Student: The target is a CS domain-containing protein from Aphanomyces astaci: MARRSSAILDDAAAAYHPTDDDATAILSRAVDPSGQFGWTQTLEELYVYVPVRPRIVRKGVNVLATQSTDHHWFTVIVDTIPRVHAQLAAPVQCALLDWEIAAQKESSPFYTRAVLATSTGPSMEVCITLVKQAPARWGSLFS

The starting binder is an antibody Fv: VH: EVQLQQSGAELVRPGALVKLSCKASGFTLYRRVLHWVKQRPEQGLEWIGWIAPSRDRTIYDPRFRGKASITADTSSNTAYLQLSSLTSEDAAVYYCATGKRPLSLTMSYWGQGTTLTVSA VL: DIQMTQSPSSLFASLGGKVTITCKASQDIGKSLAWFQHKPGKGPRLLIHYASTLQPGIPSRFSGSGSGRDYSFSISNLEPEDIATYYCLQYNSPSTFGGGTKLEIK

Predicted complex (target, then binder):
């Protein structure tokens, strides 16, 4: 079972009154203690990062956001193995779910400044975008 | 003063192609989701699709794939709906719509509509 | 594809009365449901999103409720300007309008 992320910011950040330009500001970033995923957020969006092997192919990855009355499941499967399977802290707009496989960039919570190429290639991640149902700062990714 | 201004009425022949426009003012389309909606009196409202330029994504209702093409030109802050191989069933009022916030799927702002007439 | 079944297709009601319109989705849509008012010669007007959240400026006599597959929309204290056609829209995957309900007031 994936572990829950902790809140990064205190209550003072909750009084933030955003504008359209402020909607793109990164409000927090965290890596789950399990190392299975990291995430960042803006007022409207969640970005989730799942480290994967260097030669991963798209057919080996499934990303699902399933929303029902009682459940907000988020699932990331890599090579048939569930890497993330947990309840989102609040509803998202499932139709706007998007993801890609990309080399790790500075936006990733896993990024280190001294990124070195390995014999297996660059560090790769599944980069997932979720859009919140209601703009708000989330204290954790999962409930 | 948020506004969606649509292009004027069109009268076209069957088999032709038409491109309708929707110009946004008071906000930037780049981070918005913009929808196109078809309205016929007996068919009600039909959702055609949406475009999200910042995500480089366009989604269509299956009934409009091959009929409709949605594009956006962010430099002119304008979205477009192209309809091909026109028939009498394409005669309708076409609306564009968008939300009040970036990346919102709600349709809070609507254009005035563009009437498309298809005649021999 | 998610199908939306809206009932009834038309309604007759009296001023000051109350009407209720329903929409049923072919699968659970997680409250990703909006309600619109459409009058001839005007663009549609968003009334409610997320099943029950009123848009700013919409009178409280409009209300919405529901969850899962089953959603309701009500107008109380009917006024002459409420003569319109009303539509639900699911936006969970990706978007589908209901068939509409034409409201007539006597």

How does it sit?

Tutor: All structures and outcomes here are computed predictions, untested by experiment. Numbering is sequential along each chain; binder residues are marked heavy or light, and the rest are the target's.

Heavy Arg31 and Arg55 form salt bridges with Glu45, and heavy Arg32 with Asp20. Heavy Arg57 hydrogen-bonds to the backbone of Leu96 and Leu97. Heavy Val33, Trp50 and Leu105 gather around target Leu96, while the light chain reaches Ser68, Thr69, Ala95 and Gln133.

Student: Is the heavy Ser54Tyr/light Lys31Leu candidate predicted to be a stronger binder?

Tutor: Yes, stronger in the model, and it becomes the running best. Heavy Ser54 had no stable contact, whereas the longer tyrosine reaches Glu45 with a hydrogen bond. Light 31 stays out of contact. Elsewhere, bonds to Thr129 and Gln67 appear and the Asp20 salt bridge goes. The tyrosine plausibly helps, but neither mutation is tested alone.

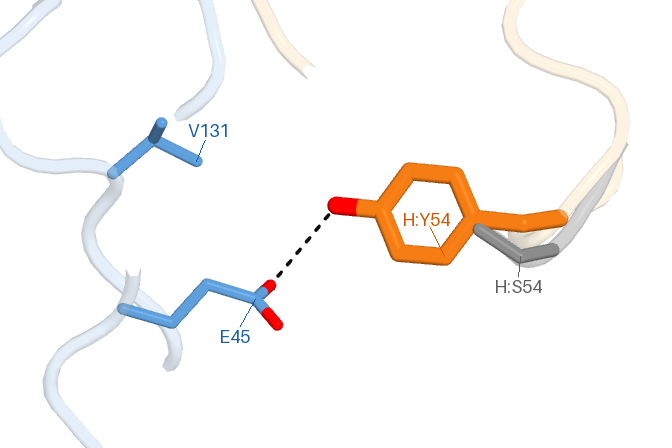
Heavy Ser54Tyr is shown near Glu45 and Val131, with the old side chain gray, the new one orange and target residues blue. Dashes in these pictures mark polar contacts in a single prediction; the description keeps to bonds found in a majority of the models.

Student: I'm worried heavy Arg55Leu/light Gly30Ser might wreck binding. Should I be?

Tutor: Yes, binding is predicted to worsen. The binder shifts pose, and heavy 55 trades its hydrogen bond to Thr129 for packing against Leu96 and Asp98. Light 30 loses its backbone bond to Gln67. Nonpolar contact seems a poor substitute for those bonds.

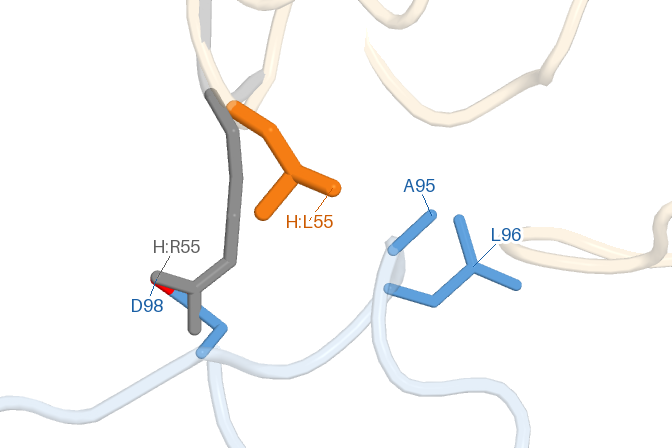
Heavy Arg55Leu is shown near Ala95, Leu96 and Asp98, with the old binder laid onto the new pose.

Student: Does heavy Ala52Asn/light Leu31Lys cost us anything?

Tutor: Yes, a great deal of predicted binding is lost, and no reliable pose emerges. Neither position had a lasting target contact, so contacts don't explain this.

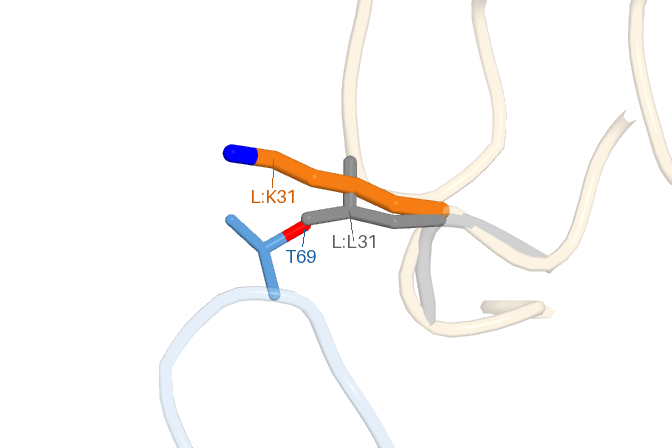
Light Leu31Lys is shown near Thr69, with the candidate laid onto the earlier pose.

Student: True or false: heavy Arg55Asn/light Tyr50Leu strengthens predicted binding.

Tutor: False; modelled binding gets weaker, and the pose changes. The shorter heavy Asn55 bonds to the Ala95 backbone instead of Thr129. Light 50 leaves Pro91 and Gln133 for Ala23, Leu43, Glu44 and Pro135. Both candidates lacking heavy Arg55 move, suggesting it helps set the pose.

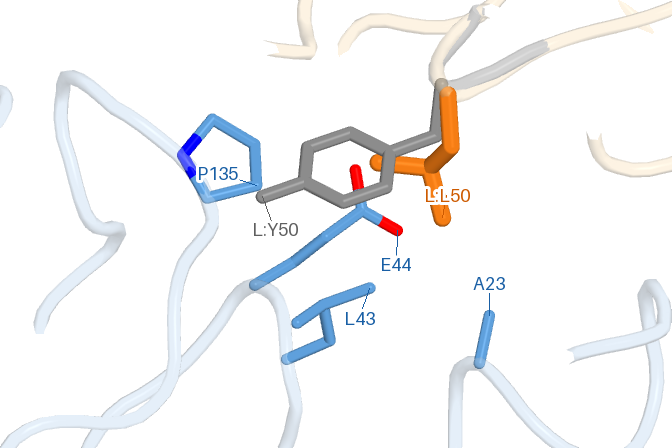
Light Tyr50Leu is shown near Ala23, Leu43, Glu44 and Pro135, with the old binder laid onto the new pose.

Student: In the model, does heavy Arg57Ile/Pro102His/Ser104Met/Leu105Asn tighten or loosen the complex?

Tutor: It loosens the modelled complex greatly, leaving no trustworthy pose. Heavy Arg57 held the backbone of Leu96 and Leu97, which isoleucine's side chain cannot do, and heavy Leu105 lay against Gln93 and Leu96. The other two only grazed the target, though any of the four could contribute.

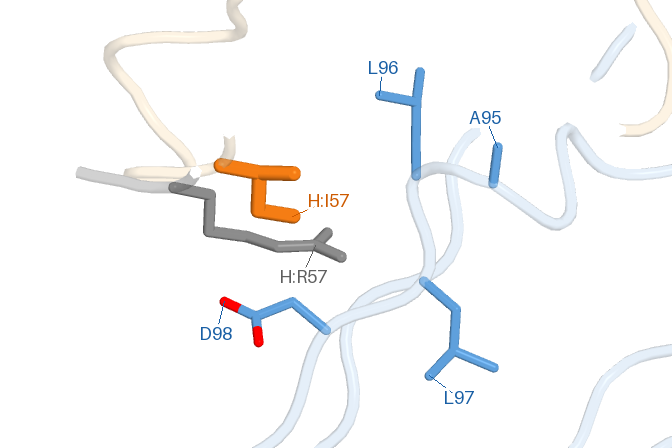
Heavy Arg57Ile is shown near Ala95, Leu96, Leu97 and Asp98.

Student: How does heavy Leu105Ile with light Asp28Asn/Gln55Glu/Pro94Leu alter the interaction?

Tutor: The predicted interaction is enhanced, making this the running best. Heavy Ile105 keeps the backbone bond to Gln93 and the Leu96 contact, while its packing moves from Gln93 to Ala95. Heavy Tyr54 gains Thr24. None of the new light residues holds a contact, and that chain loses contacts with Gln67, Ser68 and Thr69, so the source of the gain is unclear.

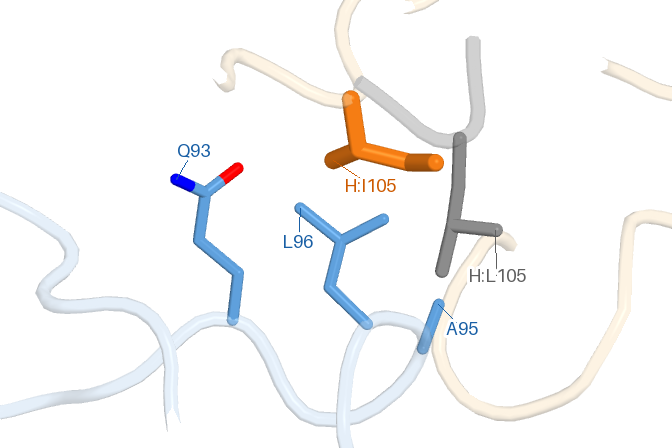
Heavy Leu105Ile is shown near Gln93, Ala95 and Leu96.

Student: Is heavy Asp56Gly/Ile105Leu expected to bind more strongly?

Tutor: No, it's a weaker binder in the model. Heavy 105 swaps Ala95 packing back for Gln93, and heavy Leu103 loses Glu44. Heavy 56 makes no stable contact either way; glycine might make its loop too flexible, but that is an inference.

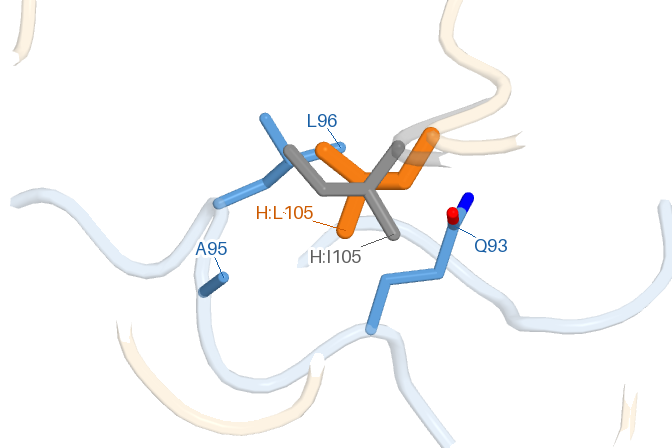
Heavy Ile105Leu is shown near Gln93, Ala95 and Leu96.

Student: Should I worry about heavy Tyr54Phe/Pro102Gln?

Tutor: Yes, binding is predicted to worsen. Without its hydroxyl, heavy 54 leaves Thr24 and only brushes Glu45. Heavy 102 gives up Tyr16 to hydrogen-bond with Glu44. Heavy Arg57 also loses packing against Asp98, and heavy Arg101 against Tyr16. The new bond apparently cannot repay those losses.

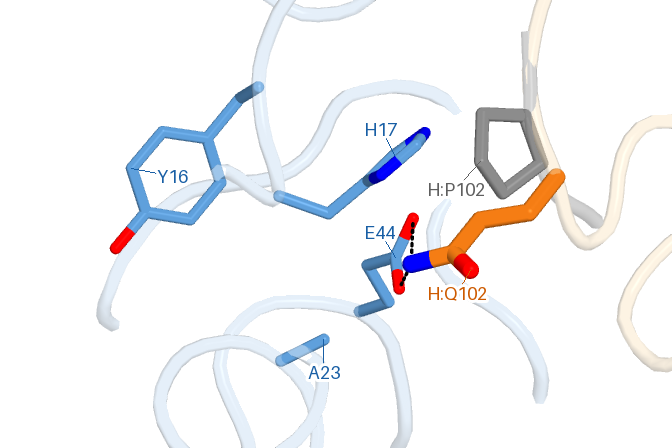
Heavy Pro102Gln is shown near Tyr16, His17, Ala23 and Glu44.

Student: Is there a cost to heavy Arg55Lys/light Asn92Ala?

Tutor: Yes, computed binding drops. Lysine keeps the Glu45 salt bridge, but light 92 loses its backbone bond with Ala95, and heavy Tyr54 leaves Thr24. Preserving the charge isn't enough in this pair, though either mutation could be responsible.

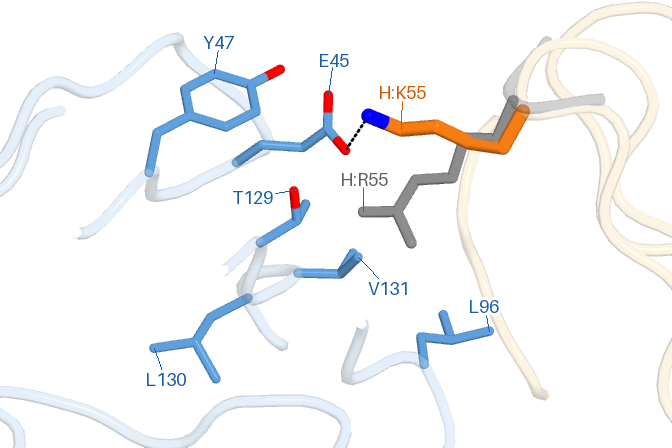
Heavy Arg55Lys is shown near Glu45, Tyr47 and Thr129.

Student: True or false: heavy Arg57Leu/light Tyr50Gln strengthens modelled binding.

Tutor: False; predicted binding gets far weaker. Leucine still touches Asp98 but, lacking charge and side-chain donors, forfeits that salt bridge and the bond to Leu96's backbone. Light Gln50 stays against Gln133 without tyrosine's hydrogen bond. Mere contact seems insufficient at these polar sites.

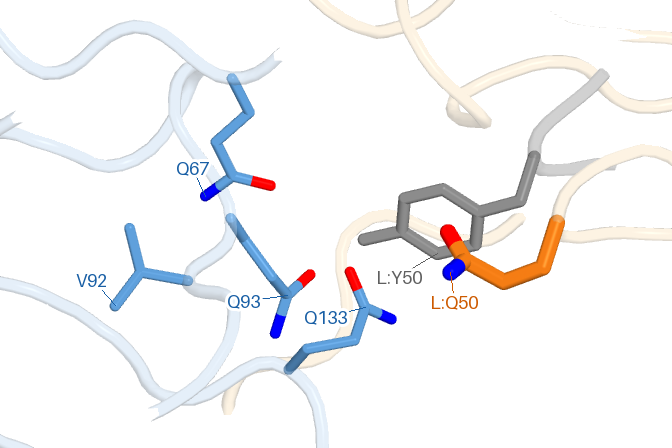
Light Tyr50Gln is shown near Gln67, Val92, Gln93 and Gln133.

Student: Does heavy Ala52Leu/Ile105Leu tighten or loosen the modelled complex?

Tutor: It tightens it in the model, giving a new running best. Heavy Leu105 again lies against Gln93 and Leu96, leaving Ala95, while heavy Val33 eases off Leu96 and heavy Arg101 off Tyr16. Heavy 52 has no lasting contact before or after, so contacts don't explain the gain. A larger nonpolar residue there may support the loop in a way asparagine doesn't.

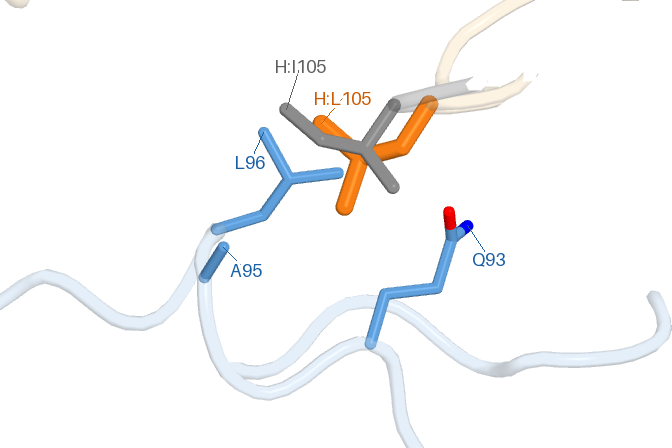
Heavy Ile105Leu is shown beside Gln93, Ala95 and Leu96.

Student: How does heavy Ser104Thr with light Asn28Lys/Gly30Ala/Ser93Gly alter the interaction?

Tutor: The predicted interaction is greatly diminished. All four positions only skimmed the target. Light Ala30 now rests on Gln67, but light Asn92 loses its backbone bond with Ala95, and heavy Leu105 its packing against Gln93. These peripheral mutations may act by disturbing their neighbors.

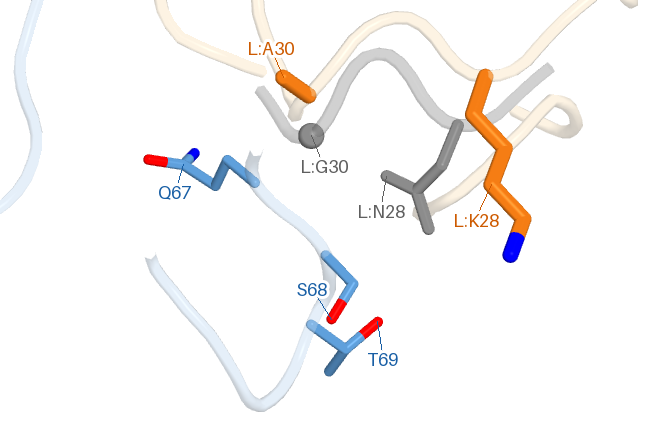
Light Gly30Ala and Asn28Lys are shown near target Gln67, Ser68 and Thr69.

Student: Is heavy Val33Leu/Pro53Val a stronger binder in the model?

Tutor: No, it's predicted to bind about as well, so the running best stays. The longer heavy Leu33 settles against Leu96, which valine only grazed, and heavy 53 remains out of contact. Added packing on Tyr47 and Tyr16 elsewhere brings no clear benefit.

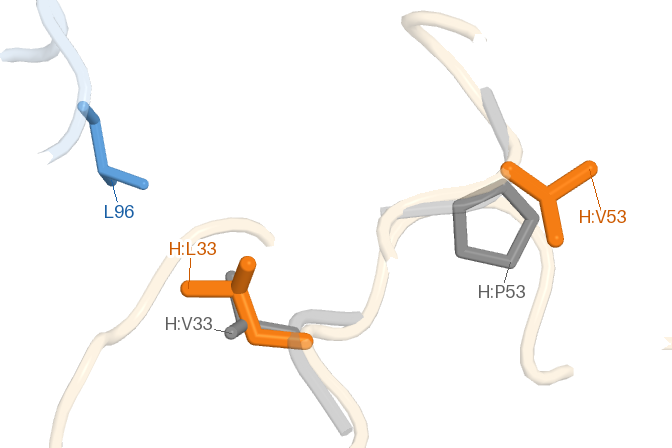
Heavy Val33Leu and Pro53Val are shown with target Leu96.

Student: Should I fear that heavy Val33Leu/Leu34Ile harms binding?

Tutor: No, it seems to leave predicted binding alone, and it isn't kept. Heavy Leu33 again meets Leu96, heavy 34 has no stable contact, and heavy Leu105 adds Ala95. Perhaps this nonpolar patch is already adequately covered.

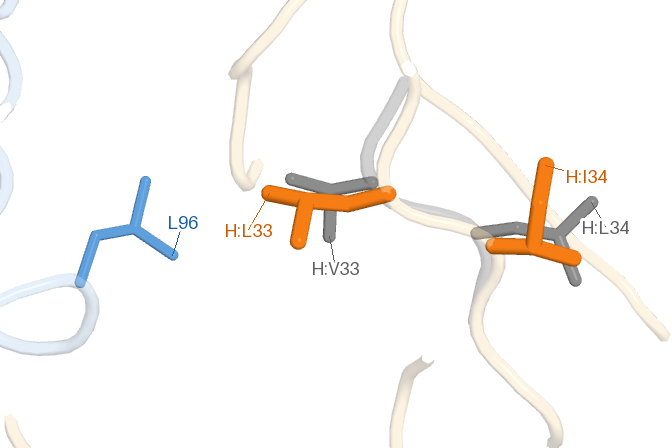
Heavy Val33Leu and Leu34Ile are shown with target Leu96.

Student: Does heavy Leu105Ile/light Gly30Gln cost us anything?

Tutor: No cost; modelled binding holds, and the running best is unchanged. Heavy Ile105 shifts its packing toward Ala95, and light Gln30 reaches Thr66 and bonds to the backbone of Gln67, which glycine merely brushed. However, heavy Arg57 loses its bond to Leu97 and light Asn92 its bond to Ala95, so gains and losses may cancel.

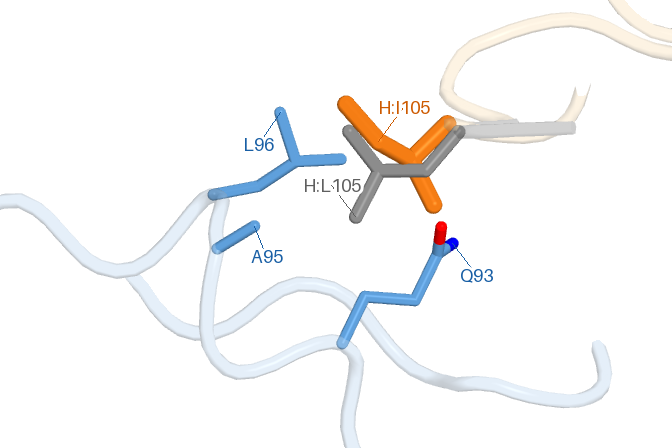
Heavy Leu105Ile is shown beside Gln93, Ala95 and Leu96.

Student: What does heavy Arg55Lys/Arg57Lys/Ser104Thr with light Ile29Leu do to the interaction?

Tutor: The computed interaction is sharply diminished. The lysines keep the salt bridges to Glu45 and Asp98. But heavy 55 loses its Tyr47 bond and Thr129 packing, and heavy 57 its bonds to the Leu96 and Leu97 backbone. The other two positions remain marginal. Arginine's broad guanidinium group can bond to several partners at once, which probably matters here, although no mutation is isolated.

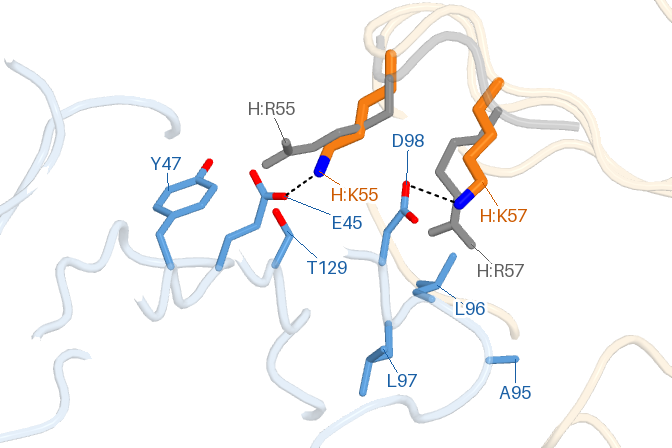
Heavy Arg55Lys and Arg57Lys are shown near target Glu45, Tyr47, Leu96, Leu97, Asp98 and Thr129.

Student: Which design is best overall?

Tutor: The one carrying heavy Ala52Leu/Ser54Tyr and light Asp28Asn/Lys31Leu/Gln55Glu/Pro94Leu. It is predicted to bind far better than the start, with a confidently modelled interface: VH: EVQLQQSGAELVRPGALVKLSCKASGFTLYRRVLHWVKQRPEQGLEWIGWILPYRDRTIYDPRFRGKASITADTSSNTAYLQLSSLTSEDAAVYYCATGKRPLSLTMSYWGQGTTLTVSA VL: DIQMTQSPSSLFASLGGKVTITCKASQNIGLSLAWFQHKPGKGPRLLIHYASTLEPGIPSRFSGSGSGRDYSFSISNLEPEDIATYYCLQYNSLSTFGGGTKLEIK

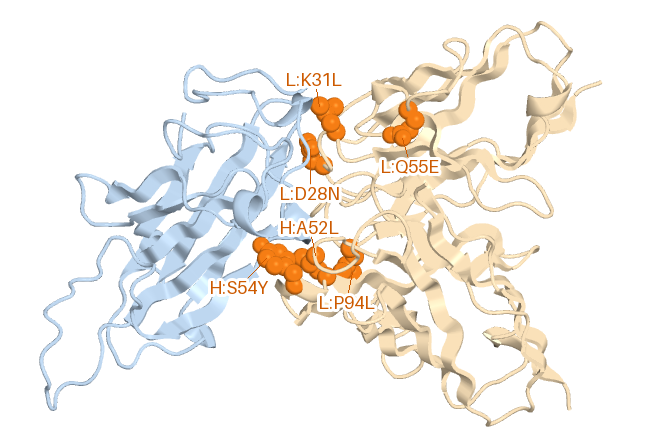
The final complex is shown with the target pale blue, the binder pale orange and side chains that differ from the start as orange spheres.

Student: What does this target want from a binder?

Tutor: The predictions favor arginine at heavy 55, engaging Glu45, Tyr47 and Thr129, and at heavy 57, engaging Asp98 and the adjacent backbone. They favor tyrosine at heavy 54 beside Glu45 and at light 50 against Gln133, with a nonpolar residue at heavy 52. Target Leu96 suits hydrophobic cover from heavy Trp50 and leucine or isoleucine at heavy 105. Backbone bonds from heavy 103 and 105 to Gln93, and from light Asn92 to Ala95, complete the core.

Because the mutations come in groups, these preferences are inferred. The predictions argue against replacing either arginine, even with lysine, and against pursuing extra packing at the expense of established hydrogen bonds.